# Designing a minibinder against a glutaredoxin-like protein

The binder covers a patch of this glutaredoxin-like protein where a tryptophan, a proline and a phenylalanine lie close together. Beside them are a helix carrying positively charged side chains and a loop offering two valines and exposed backbone.

Target sequence: MSNHVTLYTTTWCPFCQRLTKALDRTNTPYTNIDVEQDLDAAAWVESVNDGNRVVPTVKYSDGTHATNPPASEVRRKLEELSS

Starting minibinder, 94 residues: EEEEEEEEEDDDDLEDNPITASQMLKFAEKVIEILEKRLKKKKSKKGKKKIKKKLKLARKLKKKIEEMKAAGEGPGQQKKYAKIHIKMQMLLKD

This is the structural model for those sequences.
Amino acid sequence: MSNHVTLYTTTWCPFCQRLTKALDRTNTPYTNIDVEQDLDAAAWVESVNDGNRVVPTVKYSDGTHATNPPASEVRRKLEELSS
Amino acid sequence: EEEEEEEEEDDDDLEDNPITASQMLKFAEKVIEILEKRLKKKKSKKGKKKIKKKLKLARKLKKKIEEMKAAGEGPGQQKKYAKIHIKMQMLLKD
């Protein structure tokens, strides 16, 4: 739903599960992409992590990204992007 | 009299919950499972040897998580889990 925050995840990654649970708890909008189901998404994640498929990785609508950020960082960035 | 209890909400800026040893072990087992499946499918001798090396490292990292679980909560544990998590994901690189 959100145009500002895209999470690149797998269903079995504990850091991904923690991030989504924290964002869900605060009703923070995001789009989730499972990199095991989307090869283009996986390639992008690799391109920003030195060739490694590191999840969670977050892409923001301004073109920036963050690897394994805490939920508080994501929420602050979303507030900036929603101004 | 006046301060029975405050009804105010939880702080929305709470830090993420700590990752548990059980979560890390479940993750490590999944990584090992993926590498074992790749080993079964790999045809070349050179490719199999590469995957066996990755499996050895993944099992060593899983053992480290088991040792950390036995030692209990401690300072720096969350940073160590994050490093192990990244290292294991690097093993999944083709």

At the start, the binder's Phe27, Lys30 and Ile34, in helix 1, gather around target Trp12. A binder loop carrying Asp16, Asn17 and Ile19 lies against target Arg18, while binder helix 3 runs past target Pro14 and Phe15 to Asn52, Val54 and Val55.

All structures and binding effects described here come from computational prediction, not laboratory measurement. Each step makes substitutions in the reference, meaning the best design so far, which is initially the starting sequence.

Step 1. If the binder is edited by L14A and I34T, it is predicted to bind less strongly, so neither is kept. Binder loop position 14 merely trades a glancing contact with target Arg75 for one with Arg18. Binder Ile34 rests on target Trp12, whereas the smaller, polar threonine has no lasting partner, which may account for the loss.

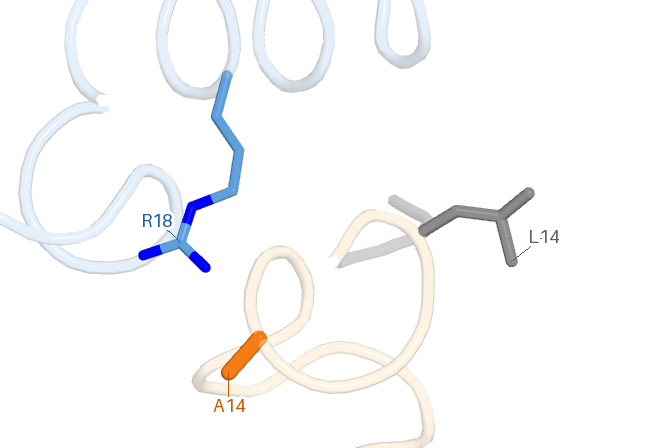
L14A near target Arg18, with the old binder overlaid on the new pose, the old side chain gray, the new one orange and target residues blue. Here and below, any dashes link polar atoms that lie close in one sampled model; only those that persist from model to model count as bonds in the text.

Step 2. The predicted outcome of D12W, F27Y, Q89F and K93F is a large loss of binding, and the reference stands. The variant cannot be placed reliably, so its contacts are unknown. Phenylalanine, however, cannot supply the side-chain hydrogen bond that binder Gln89 makes to the backbone of target Val55.

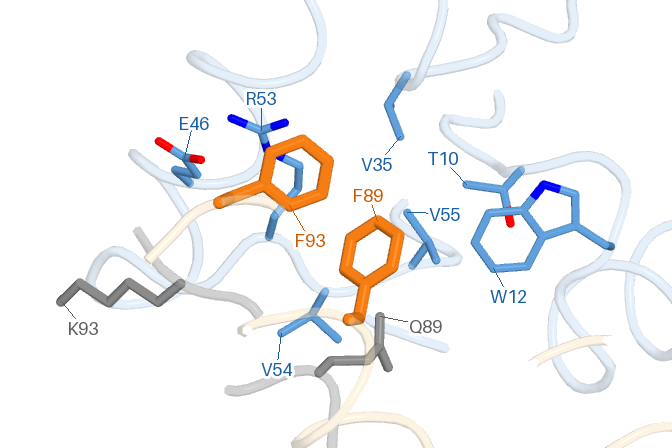
Q89F and K93F with target Trp12, Arg53, Val54 and Val55.

Step 3. Q23R and L92K make predicted binding much weaker and are dropped. Both positions start at the fringe of the interface. Now binder Arg23, in helix 1, hydrogen-bonds to target Gln17 and the Pro14 backbone, and binder Lys92, in helix 3, lies against target Trp12. Meanwhile binder His85 leaves target Pro14 and bonds to the Val55 backbone. The added contacts do not explain the loss.

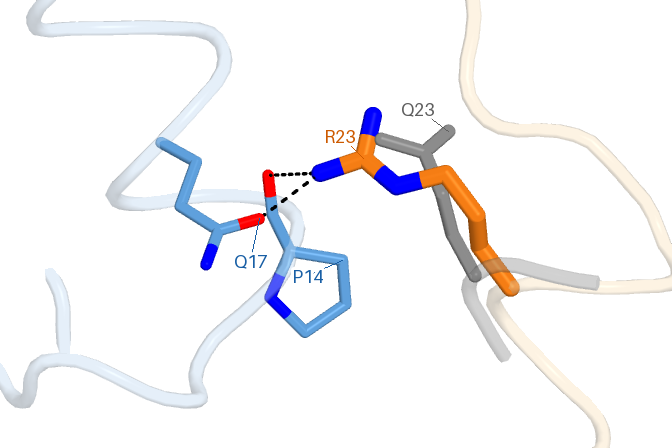
Q23R with target Pro14 and Gln17.

Step 4. With D12Q, D13Q, L14V and I19M, the binder is expected to bind far less tightly, so the reference stays. Binder loop positions 12 to 14 stop grazing target Arg75. Methionine keeps the isoleucine's partners, target Pro14, Phe15 and Arg18, but binder Ala82 and His85 lose target Phe15 and Pro14, respectively. Removing negative charge near a basic surface may add to the cost.

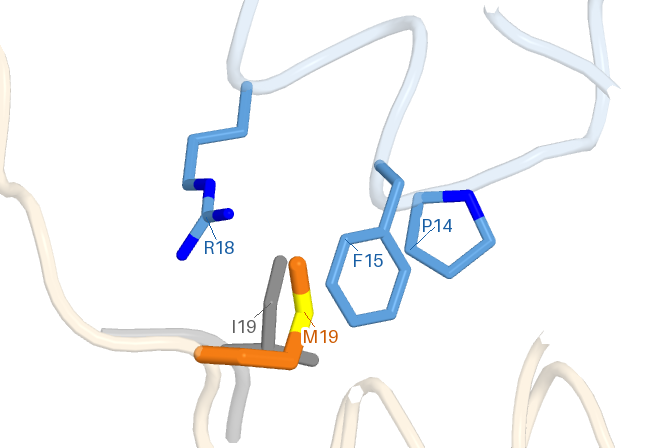
I19M with target Pro14, Phe15 and Arg18.

Step 5. In the F27Y and Q78D mutant, modelled binding is greatly diminished, and the pair is set aside. Binder Tyr27 still covers target Trp12 and Pro14, and binder Asp78, in helix 3, turns a faint contact with target Arg18 into a salt bridge. However, binder His85 leaves target Pro14 and replaces binder Gln89 as partner to the target's Val55 backbone. Either substitution could be responsible.

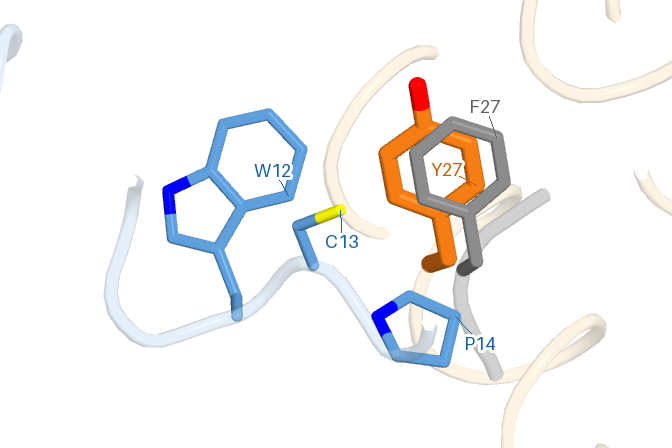
F27Y with target Trp12, Cys13 and Pro14.

Step 6. If the binder receives Q78N and H85F, it is predicted to bind far less strongly, and neither is retained. In the reference, binder Gln78 grazes target Arg18 and binder His85 fits against target Pro14 and Phe15. The variant has no dependable pose; perhaps a larger ring without hydrogen-bonding atoms suits the histidine's site poorly.

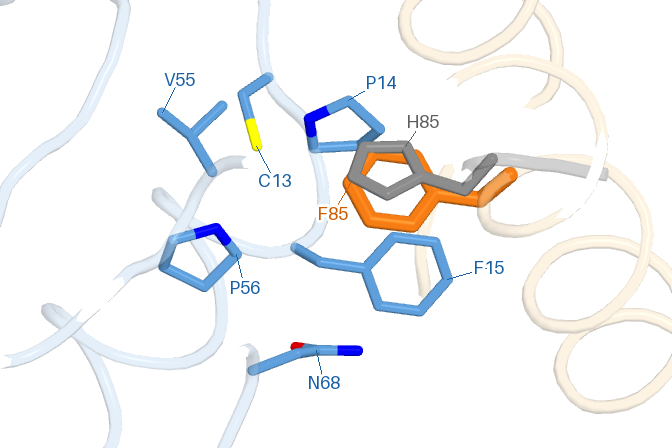
H85F with target Cys13, Pro14, Phe15 and Val55.

Step 7. The computed outcome of D12S, N17P, I34L and Q89Y is a loss of binding, leaving the reference unchanged. Binder Ser12 stays peripheral, and binder Leu34 keeps target Trp12. Binder Pro17 leans on target Arg18, and binder Tyr89 spreads over target Trp12 and Arg53 to Val55, but both lose their predecessors' hydrogen bonds. The extra packing may be insufficient compensation.

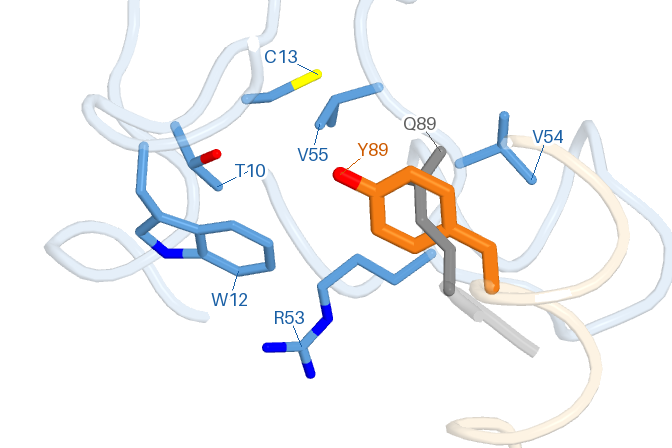
Q89Y with target Trp12, Arg53, Val54 and Val55.

Step 8. D16M and I19Q make modelled binding much weaker and are discarded. No trustworthy arrangement emerges for this complex. Plausibly the binder loop misses both the charge of its Asp16 beside target Arg18 and the nonpolar cover its Ile19 gives target Pro14 and Phe15.

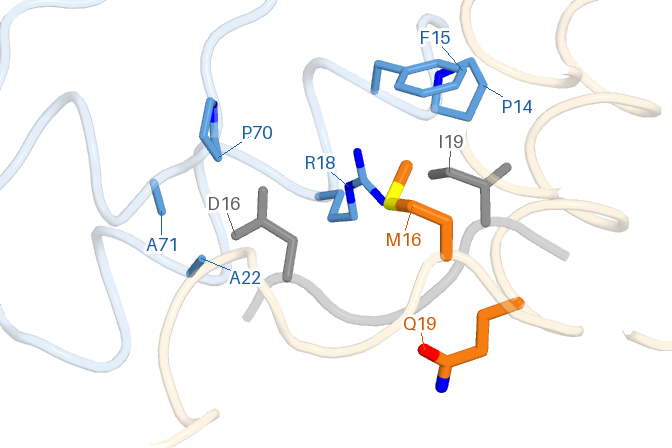
D16M and I19Q, overlaid on the reference pose, with target Pro14, Phe15 and Arg18.

Step 9. With D16N, P18V, I19T and K30R, the binder is predicted to hold far less tightly, so none carries forward. Binder position 18 still skims target Arg18, position 30 still meets target Trp12, and binder Tyr81 gains target Phe15. Binder Thr19 keeps target Pro14 and Phe15, but neither it nor binder Asn16 rests on target Arg18, a possible source of the loss.

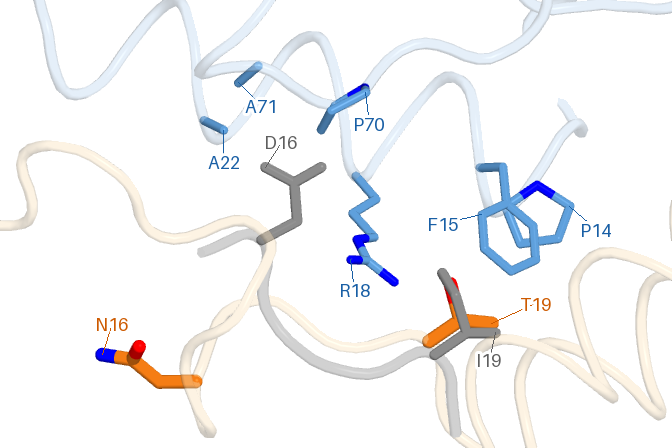
I19T and D16N with target Pro14, Phe15 and Arg18.

Step 10. The V31K and Q89R mutant has sharply diminished predicted binding and is not kept. Its placement is uncertain. Binder Val31, in helix 1, borders target Trp12, and binder Gln89 sits on target Val54, so long, charged replacements may be awkward beside these nonpolar groups.

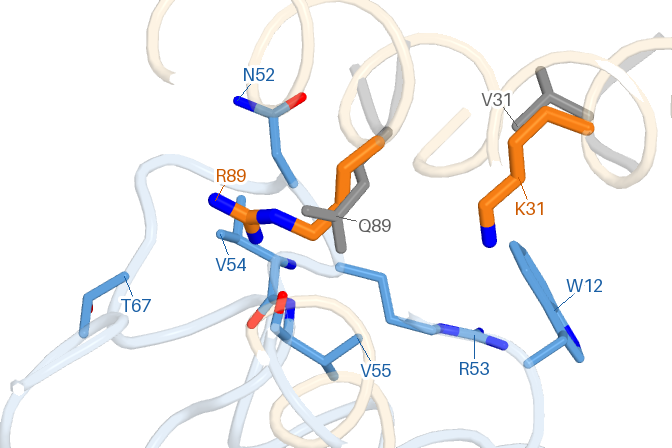
Q89R and V31K, overlaid on the reference pose, with target Trp12, Arg53, Val54 and Val55.

Step 11. If edited by I19R, F27G, V31I and Q89N, the binder is expected to bind much less strongly, and the reference remains. There is no reliable pose to inspect. Glycine removes the ring covering target Trp12 and Pro14, and arginine would bring positive charge near target Arg18; either could be costly.

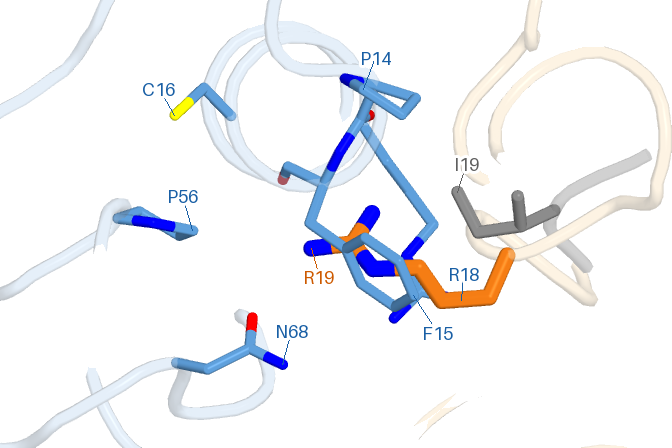
I19R, overlaid on the reference pose, with target Pro14, Phe15 and Arg18.

Step 12. The modelled outcome of D13Y, P18Q, Y81T and H85S is a large loss of binding, so all are dropped. The new contacts cannot be established. Of the binder residues replaced, only His85 is closely engaged, and serine is probably too small to cover target Pro14 and Phe15.

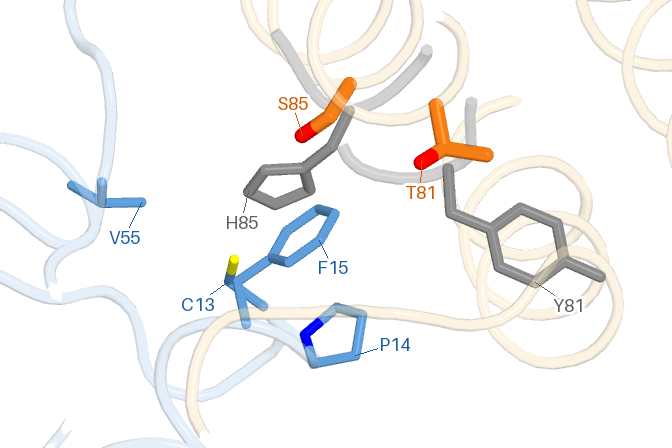
H85S and Y81T with target Cys13, Pro14, Phe15 and Val55.

Step 13. I34K, K56A, H85F and M90E make predicted binding much weaker, and the reference holds. The binder shifts, its Phe85 meeting target Cys13, Phe15, Val55 and Pro56 but missing Pro14. Binder Lys34 loses target Trp12, binder Glu90 stays on target Asn52, and binder position 56, in helix 2, remains uninvolved. The lost tryptophan and proline contacts may outweigh the new ones.

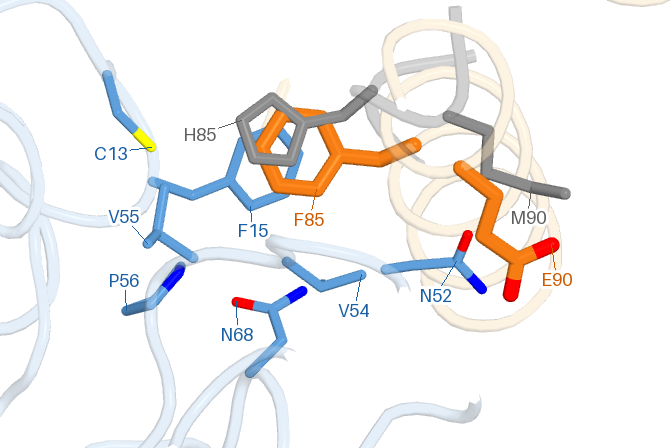
H85F and M90E with target Cys13, Phe15, Asn52, Val55 and Pro56.

Step 14. With Q23F and K93L, the binder is computed to bind far less tightly, and neither is adopted. In the reference, binder Gln23 only brushes target Pro14, and Lys93, in the binder's final loop, rests on target Gly51. The variant has no convincing placement, and these modest contacts leave the large loss unexplained.

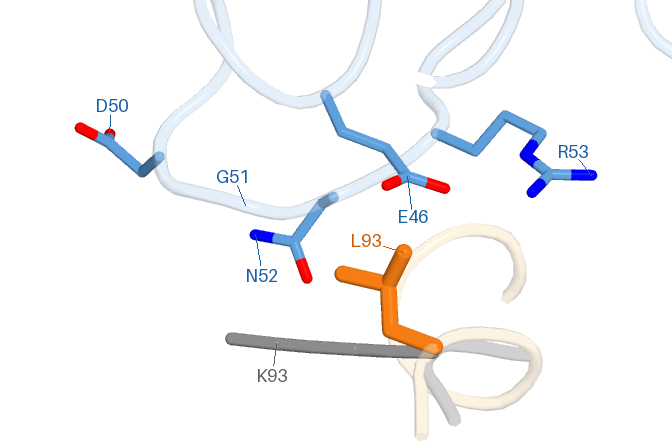
K93L, overlaid on the reference pose, with target Glu46, Asp50, Gly51 and Arg53.

Step 15. In the I19M, A82L, Q89N and K93E mutant, predicted binding is greatly diminished, so the reference stays. The binder moves: its Met19 retains only target Phe15, its Leu82 loses that ring, and its shorter Asn89 keeps target Val54 without the bond to Val55. Binder Glu93 engages target Arg53 but approaches target Glu46, where repulsion is likely. New contacts elsewhere apparently do not compensate.

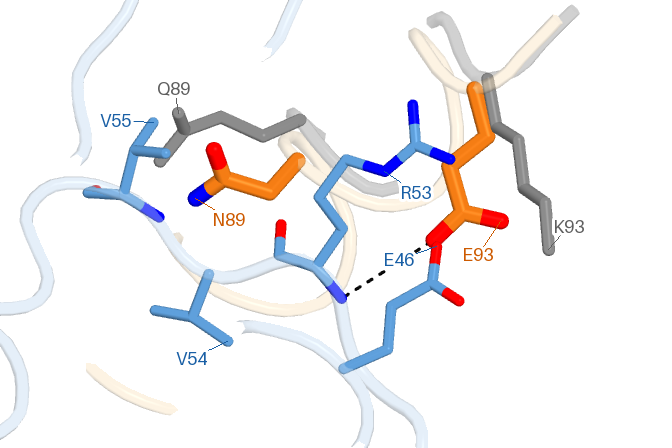
K93E and Q89N with target Glu46, Arg53, Val54 and Val55, the old binder overlaid on the new pose.

Step 16. If the binder takes L14Y, F27L, K30I and A82E, it is predicted to bind much less strongly, and the set is discarded. In a shifted pose, binder Leu27 and Ile30 keep their predecessors' partners, while binder Tyr14 has none. Binder Glu82 loses target Phe15, and binder His85 loses target Pro14. As in step 15, something larger than alanine may keep helix 3 from seating closely.

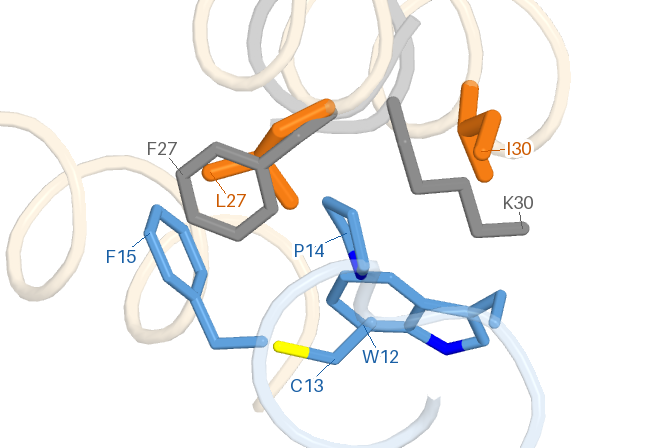
F27L and K30I with target Trp12, Cys13, Pro14 and Phe15.

Step 17. The predicted outcome of N17D and K30R is a gain in binding, and this variant becomes the reference. In the binder loop, Asp17 preserves the backbone hydrogen bond to target Arg18 and adds salt bridges to target Lys21 and Arg25, which neutral asparagine cannot form. Binder Arg30 stays on target Trp12, now joined by binder Val31. Charge pairing is a plausible explanation, although neither substitution is tested alone.

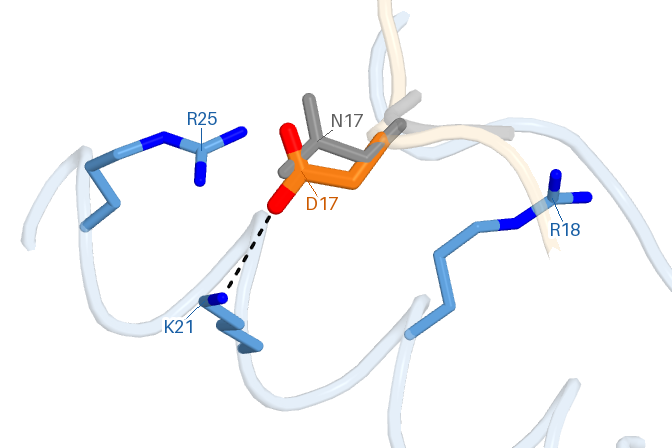
N17D with target Arg18, Lys21 and Arg25.

Step 18. I19F, R30D, A82Y and M90Q make computed binding much weaker than the new reference's, so none is kept. The complex cannot be modelled with confidence. Binder Ile19 and Ala82 both touch target Phe15, so aromatic replacements may crowd it, while aspartate lacks the long chain that binder Arg30 lays against target Trp12.

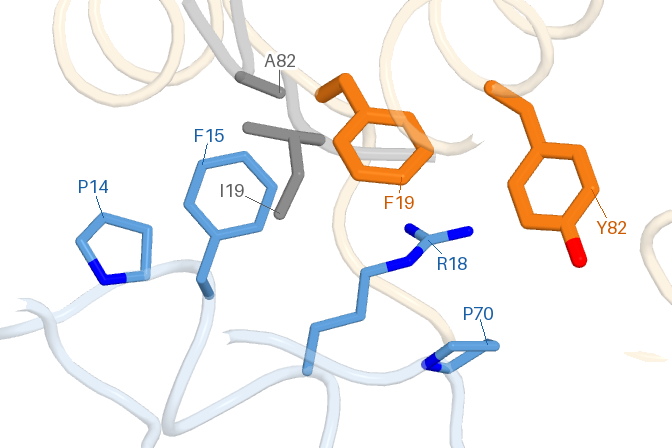
I19F and A82Y with target Pro14, Phe15, Arg18 and Pro70.

Step 19. With K60R, Q78D, I86L and M90I, the binder is predicted to bind more tightly, and all join the reference. Along binder helix 3, Asp78 forms a salt bridge with target Arg18, Leu86 settles onto target Val54, which isoleucine only grazes, and Ile90 keeps target Asn52. Binder position 60, in helix 2, has no lasting contact before or after. Charge pairing and closer packing may both help, but the same bridge accompanies a loss in step 5, so it guarantees nothing.

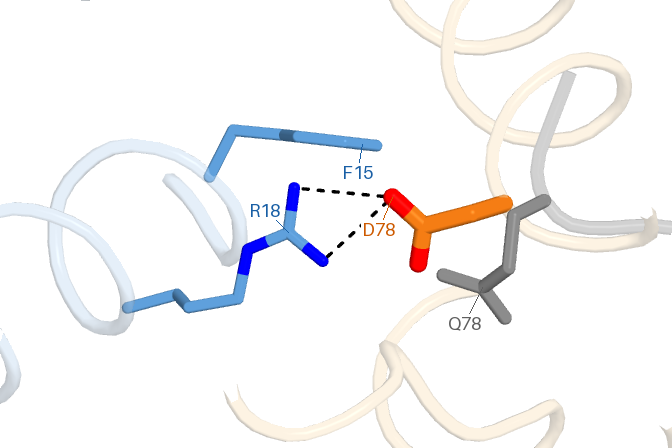
Q78D with target Phe15 and Arg18.

The best design overall combines N17D, K30R, K60R, Q78D, I86L and M90I. Its interface is confidently modelled, and its predicted binding is far stronger than at the start.

Final sequence: EEEEEEEEEDDDDLEDDPITASQMLKFAERVIEILEKRLKKKKSKKGKKKIKKKLKLARRLKKKIEEMKAAGEGPGQDKKYAKIHLKMQILLKD

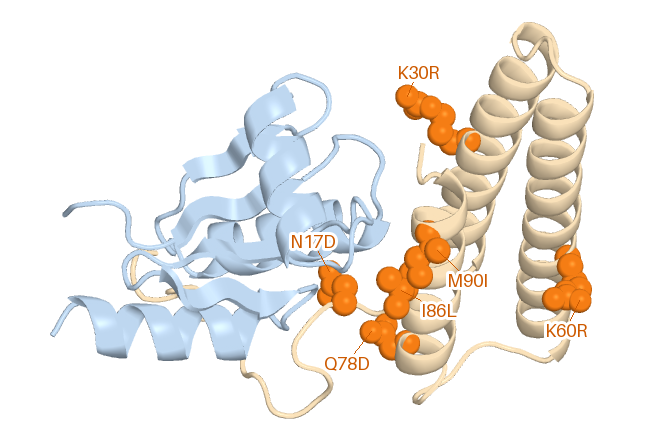
The final complex, with the target pale blue, the binder pale orange and side chains that differ from the start as orange spheres.

Because substitutions always come in groups, what this target wants at any one position is an inference. The predictions favor a closely fitted, mostly nonpolar cover for target Trp12, Pro14 and Phe15. The binder supplies it with branched Ile19, Val31 and Ile34, aromatic Phe27, long-chained Arg30, small Ala82 and the compact ring of His85. Along the target loop, they favor binder Gln89 for its hydrogen bond to the target's Val55 backbone, supported by the binder's aliphatic Leu86 and Ile90 and its Lys93. Facing target Arg18, Lys21 and Arg25, they favor aspartates at binder positions 16, 17 and 78.

The predictions disfavor designs that enlarge binder Ala82, replace binder Ile19, Phe27, Ile34, His85, Gln89 or Lys93 with the residues tried, or strip negative charge from the binder loop. They also disfavor variants that draw binder His85 away from target Pro14, even when new contacts appear. The favored designs preserve this central fit and add complementary charge and packing around it.